Side-chain changes in a minibinder against a Eubacteriales helix-turn-helix regulator

The site on this helix-turn-helix transcriptional regulator from Eubacteriales poses a mixed chemical problem. Glycines and alanines leave backbone and shallow nonpolar surface exposed, with valines, leucines, a histidine and charged residues close by. A binder must cover the nonpolar surface while accommodating its polar neighbors. All structures and binding effects described here come from prediction, not laboratory measurement.

Target sequence: MCITTKLRTLRLEYGVSLTELAERGGVSNQLISRMELGDVPRTEHKEVLAAAALSGVIAARRASLDGLERNYQASKGQLLIPMEDNDHEL

Starting binder, 82 residues: SELIKKLLEIIIKEFKKLLELVENDDSMSIEELEDKLSEVWIEAVALYEEVLNDEDEEIKKKVKEAKKLSKEADDALEKKEQ

Folding the sequences together gives this model.
């Protein structure tokens, strides 16, 4: 019998890797893994860490999608125009 | 903005202090250390959300540094909890 948390259920349901959750939250992979499996005591602080990680992912994904939409709208009709691919353009 | 950069520097300094406290102060309980960390974490998360789309390189660098320090502080605290 395995104990799990809402954090883990949501992470898996929405396809969020541990690495993404850790990177966006500023929490180590090991700590967030233990938190989502119920391997550490539930405290208000741990709830803050979990919230920071999940909200960080949500915000980052919204920003990425907003950026894609803006670039798509600006590039409508020109999506297949060849672009120079060189090492100094970023 | 310059105000955001100053607020991030404050957060970085607070996480540095907390990391040192967690690593070196054996008189404080885990609960006391968690309470101190939470206060800074809440402010830090709000700042991260405000600057998520900010392309300023100094802001990006400060966010990365703050996240590194907070990760180190909480990992050290986890070690004390074991």
């Amino acid at each position: 019998m395995c104990i799990t948390t809402k954090l883990r259920t949501l992470r898996l349901e929405y396809g969020v890797s541990l690495t993404e959750l850790a990177e966006r939250g500023g929490v180590s992979n090991q700590l967030i893994s233990r938190m989502e499996l119920g391997d550490v005591p539930r405290t208000e602080h741990k709830e803050v860490l979990a919230a920071a990680a999940l909200s960080g992912v949500i915000a980052a994904r919204r920003a990425s999608l907003d950026g894609l939409e803006r670039n798509y709208q600006a590039s409508k009709g020109q999506l297949l125009i060849p672009m120079e691919d060189n090492d100094h353009e970023l | 903005s310059e105000l955001i950069k100053k607020l991030l520097e404050i957060i970085i300094k607070e996480f540095k202090k907390l990391l040192e406290l967690v690593e070196n102060d054996d008189s404080m309980s885990i609960e006391e250390l968690e309470d101190k960390l939470s206060e800074v974490w809440i402010e830090a998360v709000a700042l991260y959300e405000e600057v998520l789309n900010d392309e300023d390189e100094e802001i990006k660098k400060k966010v990365k540094e703050a996240k590194k320090l907070s990760k180190e502080a909480d990992d050290a605290l986890e070690k004390k909890e074991q």

The binder meets the target through its second and third helices and the loop between them. Each variant is made from, and compared with, the best design so far, called the template. Residues belong to the binder unless marked as the target's.

Variant 1 combines S38T, W41V and E81A. In the template, S38 hydrogen-bonds to target H45 and E81 forms a salt bridge with target K46, both from helices, while W41 in helix 2 covers target G25, G26, V27, H45, L49 and A52. Judged against the template, the variant's predicted hold is much looser. No reliable bound structure emerges, so the loss cannot be assigned to one change.

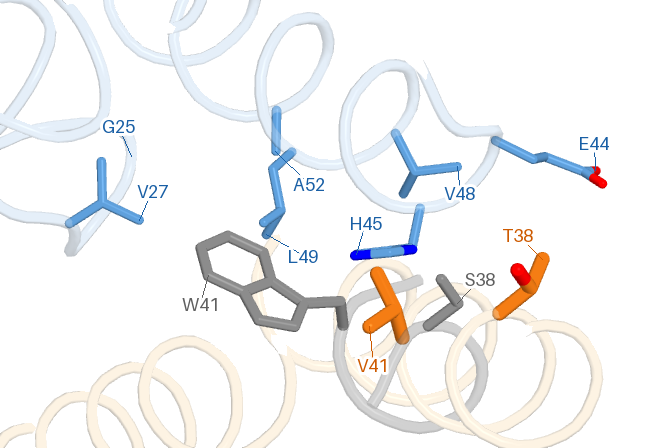
W41V and S38T near target V27, H45, V48 and L49, with old side chains gray, new ones orange and target residues blue. The close-ups each come from a single predicted structure, whose polar contacts are dashed; only those that persist from model to model count as bonds in the text.

Variant 2 carries L37I, K67H and S70L. L37 in helix 2 rests against target H45. In helix 3, K67 hydrogen-bonds to the backbone of target R24 and touches target G26, which S70 only grazes. In the computational screen, this set is predicted to weaken binding greatly. Its placement is uncertain, although leucine at 70 may crowd the target's glycine loop.

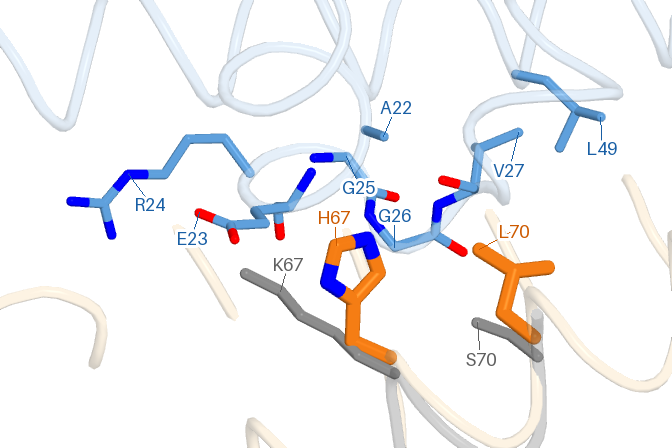
K67H and S70L near target R24, G25 and G26, with the variant laid onto the template's pose.

Variant 3 introduces K36R, N53A and D74N. K36 in helix 2 has no steady target contact, and loop residue N53 just brushes target A63. D74 in helix 3 hydrogen-bonds to target H45 and lies against target L49. Together the changes hurt predicted binding severely. The model finds no dependable arrangement, leaving the cause unexplained.

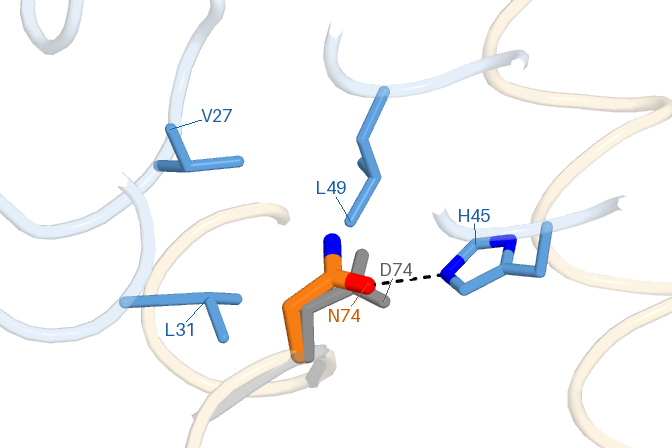
D74N among target V27, L31, H45 and L49.

Variant 4 has L37Q, V45W and L77F. L37 contacts target H45, V45 in helix 2 meets target A52, and L77 in helix 3 skims target H45. The modelled hold is far looser than the template's, and the binder has no well-defined position. One possibility is that tryptophan is too large to sit between helix 2 and the target helix.

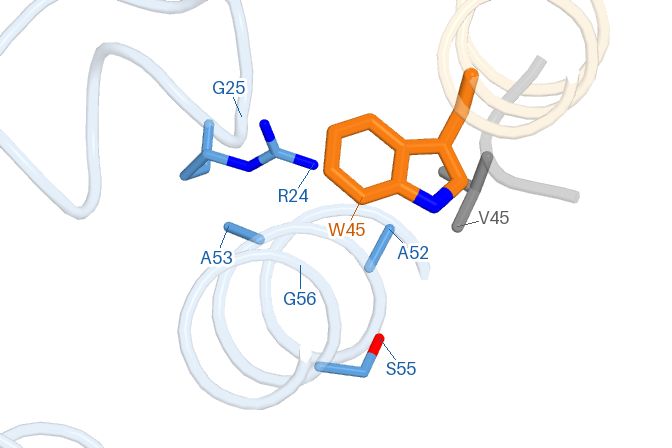
V45W near target A52, A53, S55 and G56.

Variant 5 combines W41L, L52I and K67A. W41 spans the target's glycine loop and its H45 to A52 stretch, loop residue L52 covers target A59 and A60, and K67 bonds to the target R24 backbone. The set is predicted to weaken binding sharply. With separate parts of the interface altered and no trustworthy complex, the contributions remain unresolved.

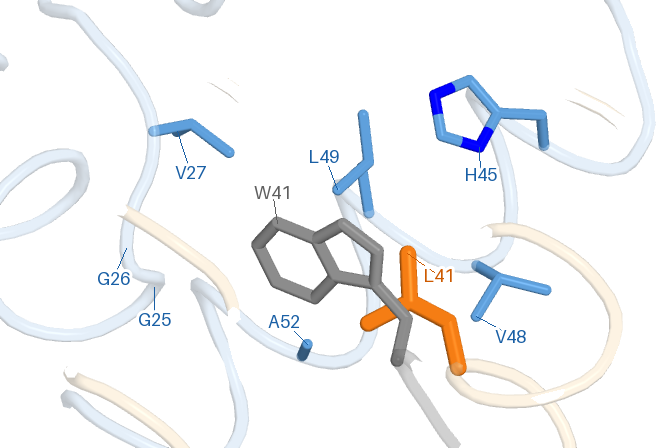
W41L near target G25, V27, H45, L49 and A52.

Variant 6 carries L37I, E49D and E78S. L37 lies against target H45, and E49 in helix 2 grazes target S55. E78 in helix 3 touches target L31 and pairs with target R34. These changes hurt computed binding greatly, and the bound geometry is uncertain. L37I also appears in variant 2, so branching near the backbone may fit poorly there, though neither variant isolates it.

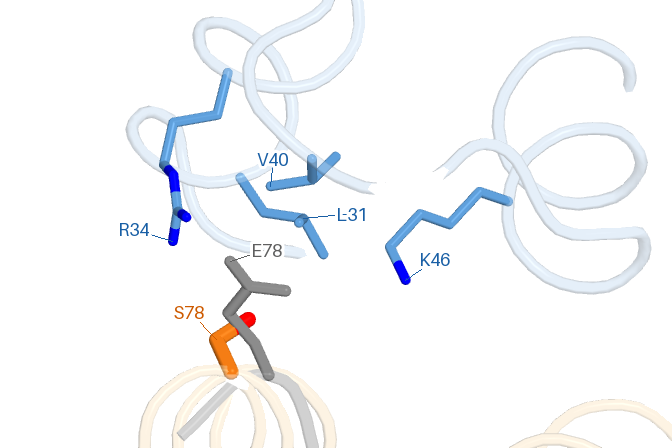
E78S near target L31, R34, V40 and K46.

Variant 7 introduces S38E, L52M and D75E. S38 hydrogen-bonds to target H45, L52 covers target A59 and A60, and D75 in helix 3 hydrogen-bonds to target S28. Relative to the template, the predicted hold is much looser. No credible complex is available, but longer side chains at 38 and 75 could overshoot their hydrogen-bond partners.

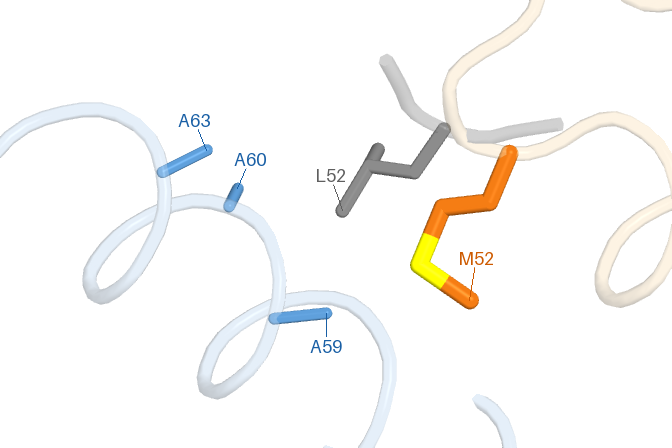
L52M beside target A59, A60 and A63.

Variant 8 has W41V, N53A and E81A. W41 makes its broad contact around target V27 and L49, N53 brushes target A63, and E81 pairs with target K46. The screen predicts greatly weakened binding, with no settled placement. W41V and E81A are shared with variant 1, and these two results cannot separate their effects.

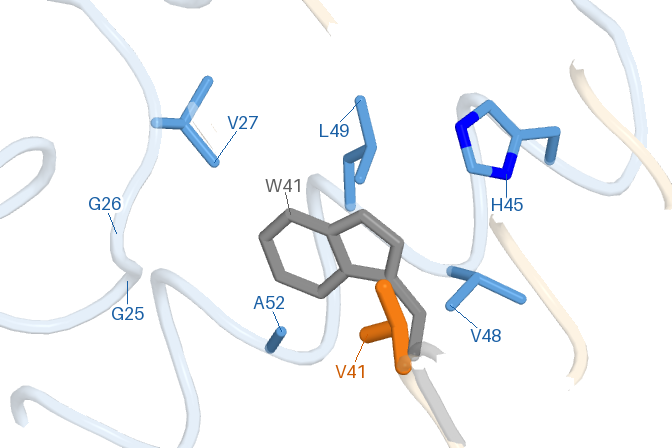
W41V near target G26, H45, V48 and L49, with the variant laid onto the template's pose.

Variant 9 combines L37W, L52K and E81R. The leucines contact target H45 and the target A59 and A60 pair, respectively, while E81 bridges to target K46. The changes hurt predicted binding badly. The structure is unreliable, but the chemistry suggests possible conflicts: lysine brings charge to a nonpolar patch, and arginine could repel target K46.

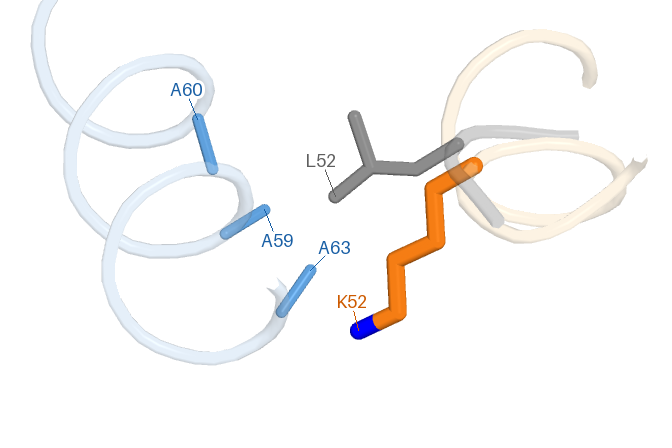
L52K near target A59, A60 and A63, with the variant laid onto the template's pose.

Variant 10 carries W41V, V45A and D74N. W41 reaches from the target's glycine loop to target A52, V45 also meets target A52, and D74 contacts target H45 and L49. Judged against the template, the predicted hold is much firmer, and this variant becomes the template. V41 nestles against target V48 and L49, A45 grazes target A52, and N74 retains the aspartate's contacts without its charge. Elsewhere, S38 gains target V48, E49 gains target A59, and K67 trades its backbone bond for a salt bridge with target E23. Smaller side chains plausibly let helix 2 settle closer. W41V and D74N each occur in earlier unfavorable variants, so the gain appears to depend on context and cannot be credited to one change.

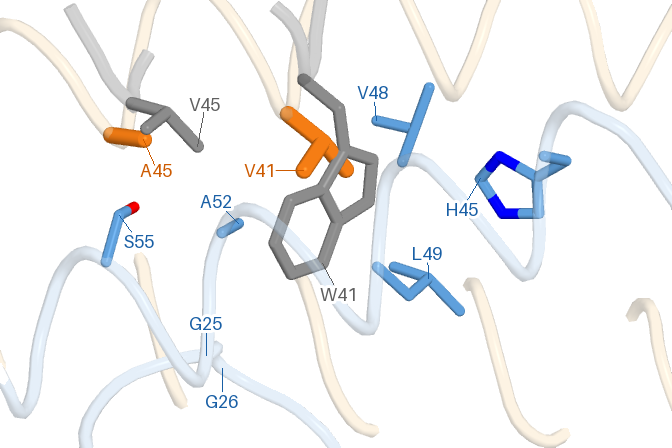
W41V and V45A near target V48, L49, A52 and S55.

Variant 11 introduces K71Q, E78R and E81R in helix 3. K71 lies along target G26, V27 and S28, with a backbone-to-backbone hydrogen bond to the glycine. E78 now touches target L31 and V40 and pairs with target R34 and K46, and E81 also pairs with target K46. Binding is predicted to weaken greatly, with no convincing complex. The arginines are likely repelled by this basic patch.

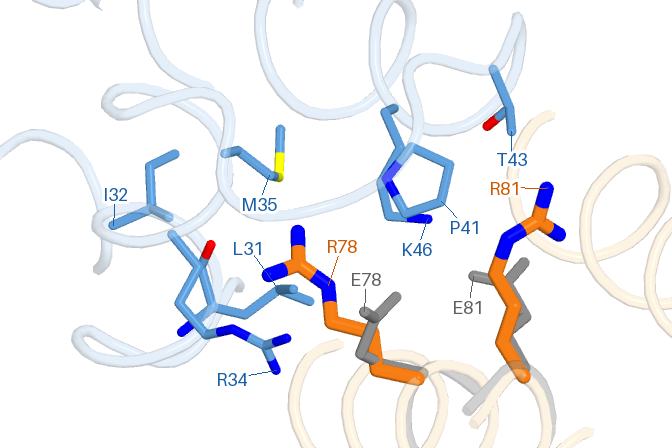
E78R and E81R near target L31, R34 and K46, with the variant laid onto the template's pose.

Variant 12 has E49I, K67L and E78A. E49 touches target A59. K67 contacts target G26 and pairs with target E23, but also sits near the like-charged target R24. E78 contacts target L31 and V40 and bridges to target R34 and K46. The changes help predicted binding, and all three enter the template. I49 covers target G56 and A59, L67 keeps target G26, and A78 keeps target L31. A45 now packs against target A52, and E81 gains target P41. Better nonpolar coverage and relief of repulsion may together outweigh the lost salt bridges.

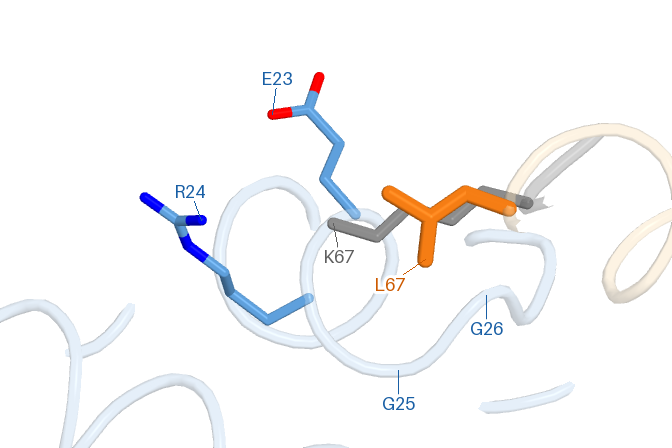
K67L near target E23, R24, G25 and G26.

Variant 13 combines L52V, A66V and A78E. L52 covers target A59 and A60, A66 in helix 3 has no steady target contact, and A78 touches target L31. The modelled hold is looser than the template's. V52 extends its contacts to target A63, V66 stays clear of the target, and E78 restores the salt bridges to target R34 and K46. Y48 and N53 gain target G56 and A63, respectively, but E34 loses target T43 and E81 loses target P41. The binder may tilt toward its loop end, at a cost that the added contacts do not repay.

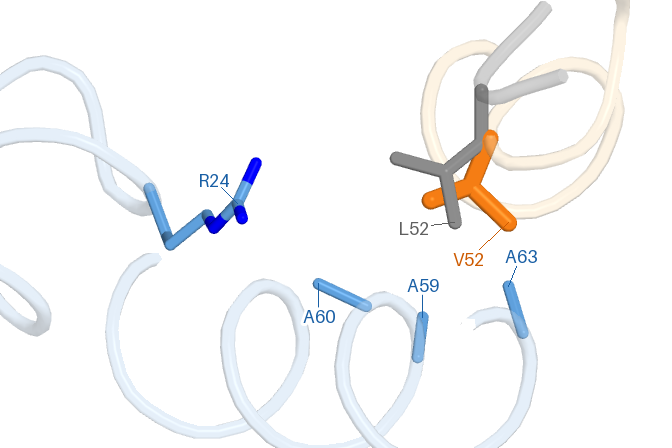
L52V beside target A59, A60 and A63.

Variant 14 carries E34D, I42E and N74Y. In helix 2, E34 hydrogen-bonds to target T43, touches target H45 and pairs with target K46, while I42 lies against target V48. N74 contacts target H45 and L49. The screen predicts far weaker binding and yields no secure placement. Shorter reach at 34, charge beside a valine and bulk at 74 are all plausible causes.

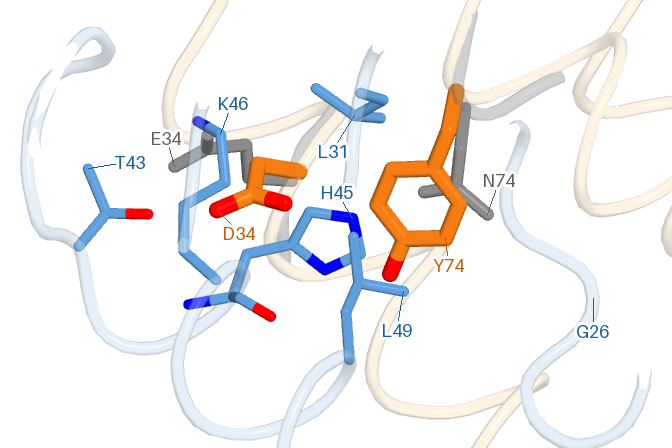
N74Y and E34D near target T43, H45, K46 and L49, with the variant laid onto the template's pose.

Variant 15 introduces K17E and E20D in helix 1 and D54S in a loop. None of the original residues makes a steady target contact. The changes are roughly neutral for predicted binding, and the template is retained. The replacements also stay off the interface, which probably explains the tolerance.

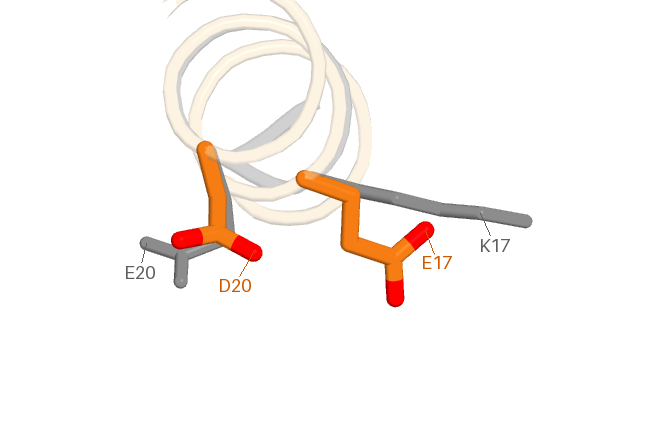
K17E and E20D, with no target residue close enough to be drawn.

Variant 16 has E34Y, D75S and L77F. E34 engages target T43, H45 and K46, D75 hydrogen-bonds to target S28, and L77 skims target H45. Against the template, the computed hold is much looser. Y34 keeps only target H45, S75 scarcely reaches target S28, and F77 has no steady partner. E81 also loses target P41. The loss probably reflects the missing hydrogen bonds and salt bridge, which the aromatic rings do not replace.

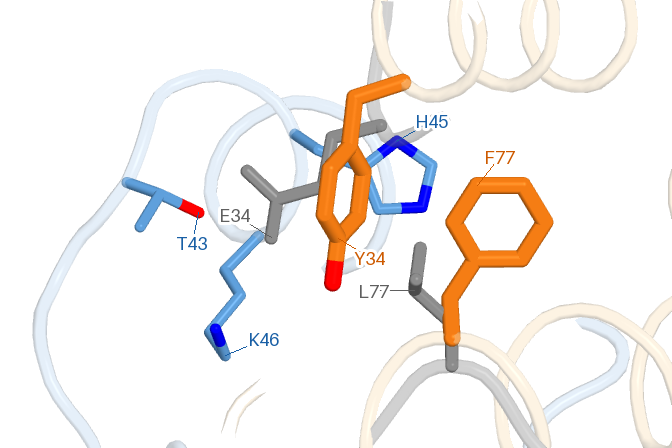
E34Y and L77F near target T43, H45 and K46.

Variant 17 combines S38T, L67K and N74Q. S38 and N74 both hydrogen-bond to target H45 and touch target V48 and L49, respectively, while L67 rests on target G26. The set is predicted to weaken binding greatly, leaving the bound structure uncertain. Lysine at 67 is compatible with the gain in variant 10, so added bulk around the histidine is the likelier cause.

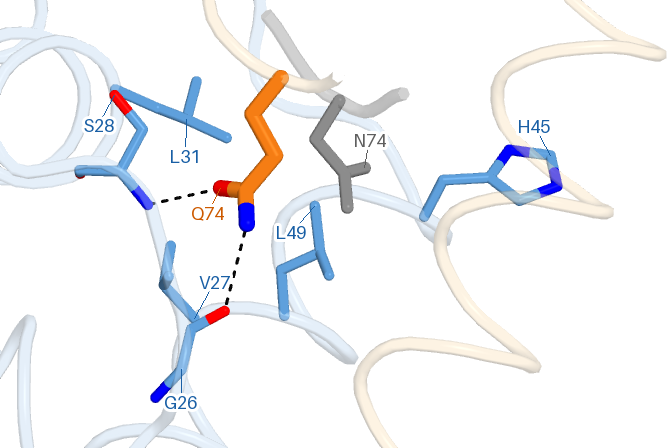
N74Q near target V27, L31, H45 and L49.

The best design overall is variant 12, which carries W41V, V45A, E49I, K67L, D74N and E78A. Its predicted binding is far better than that of the starting design, and its interface is modelled with confidence.

Final binder: SELIKKLLEIIIKEFKKLLELVENDDSMSIEELEDKLSEVVIEAAALYIEVLNDEDEEIKKKVKEALKLSKEANDALAKKEQ

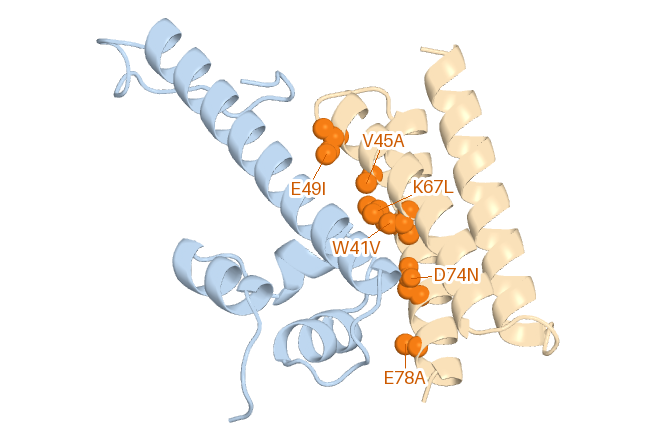
The final complex, with the target pale blue, the binder pale orange and side chains that differ from the start as orange spheres.

Because every variant contains several changes, the preferences at individual positions are inferences. Along the target helix from V48 to A60, the predictions favor a close-fitting aliphatic strip: compact V41 and A45 together, I42 beside target V48, and I49 and L52 over the target's glycine and alanines. Around target H45, they favor L37 and the short hydrogen-bonding side chains S38 and N74. Glutamates at 34 and 81 pair with target K46, and E34 also reaches target T43. On helix 3, L67, S70 and the K71 backbone meet target G26, D75 bonds to target S28, and alanine suffices at 78 against target L31.

The predictions disfavor added bulk at 38, 45 and 74, charge on the nonpolar strip, positive residues facing target R34 and K46, and loss of the polar contacts at 34 and 75. Overall, they favor close packing with well-placed polar contacts over larger side chains or extra salt bridges.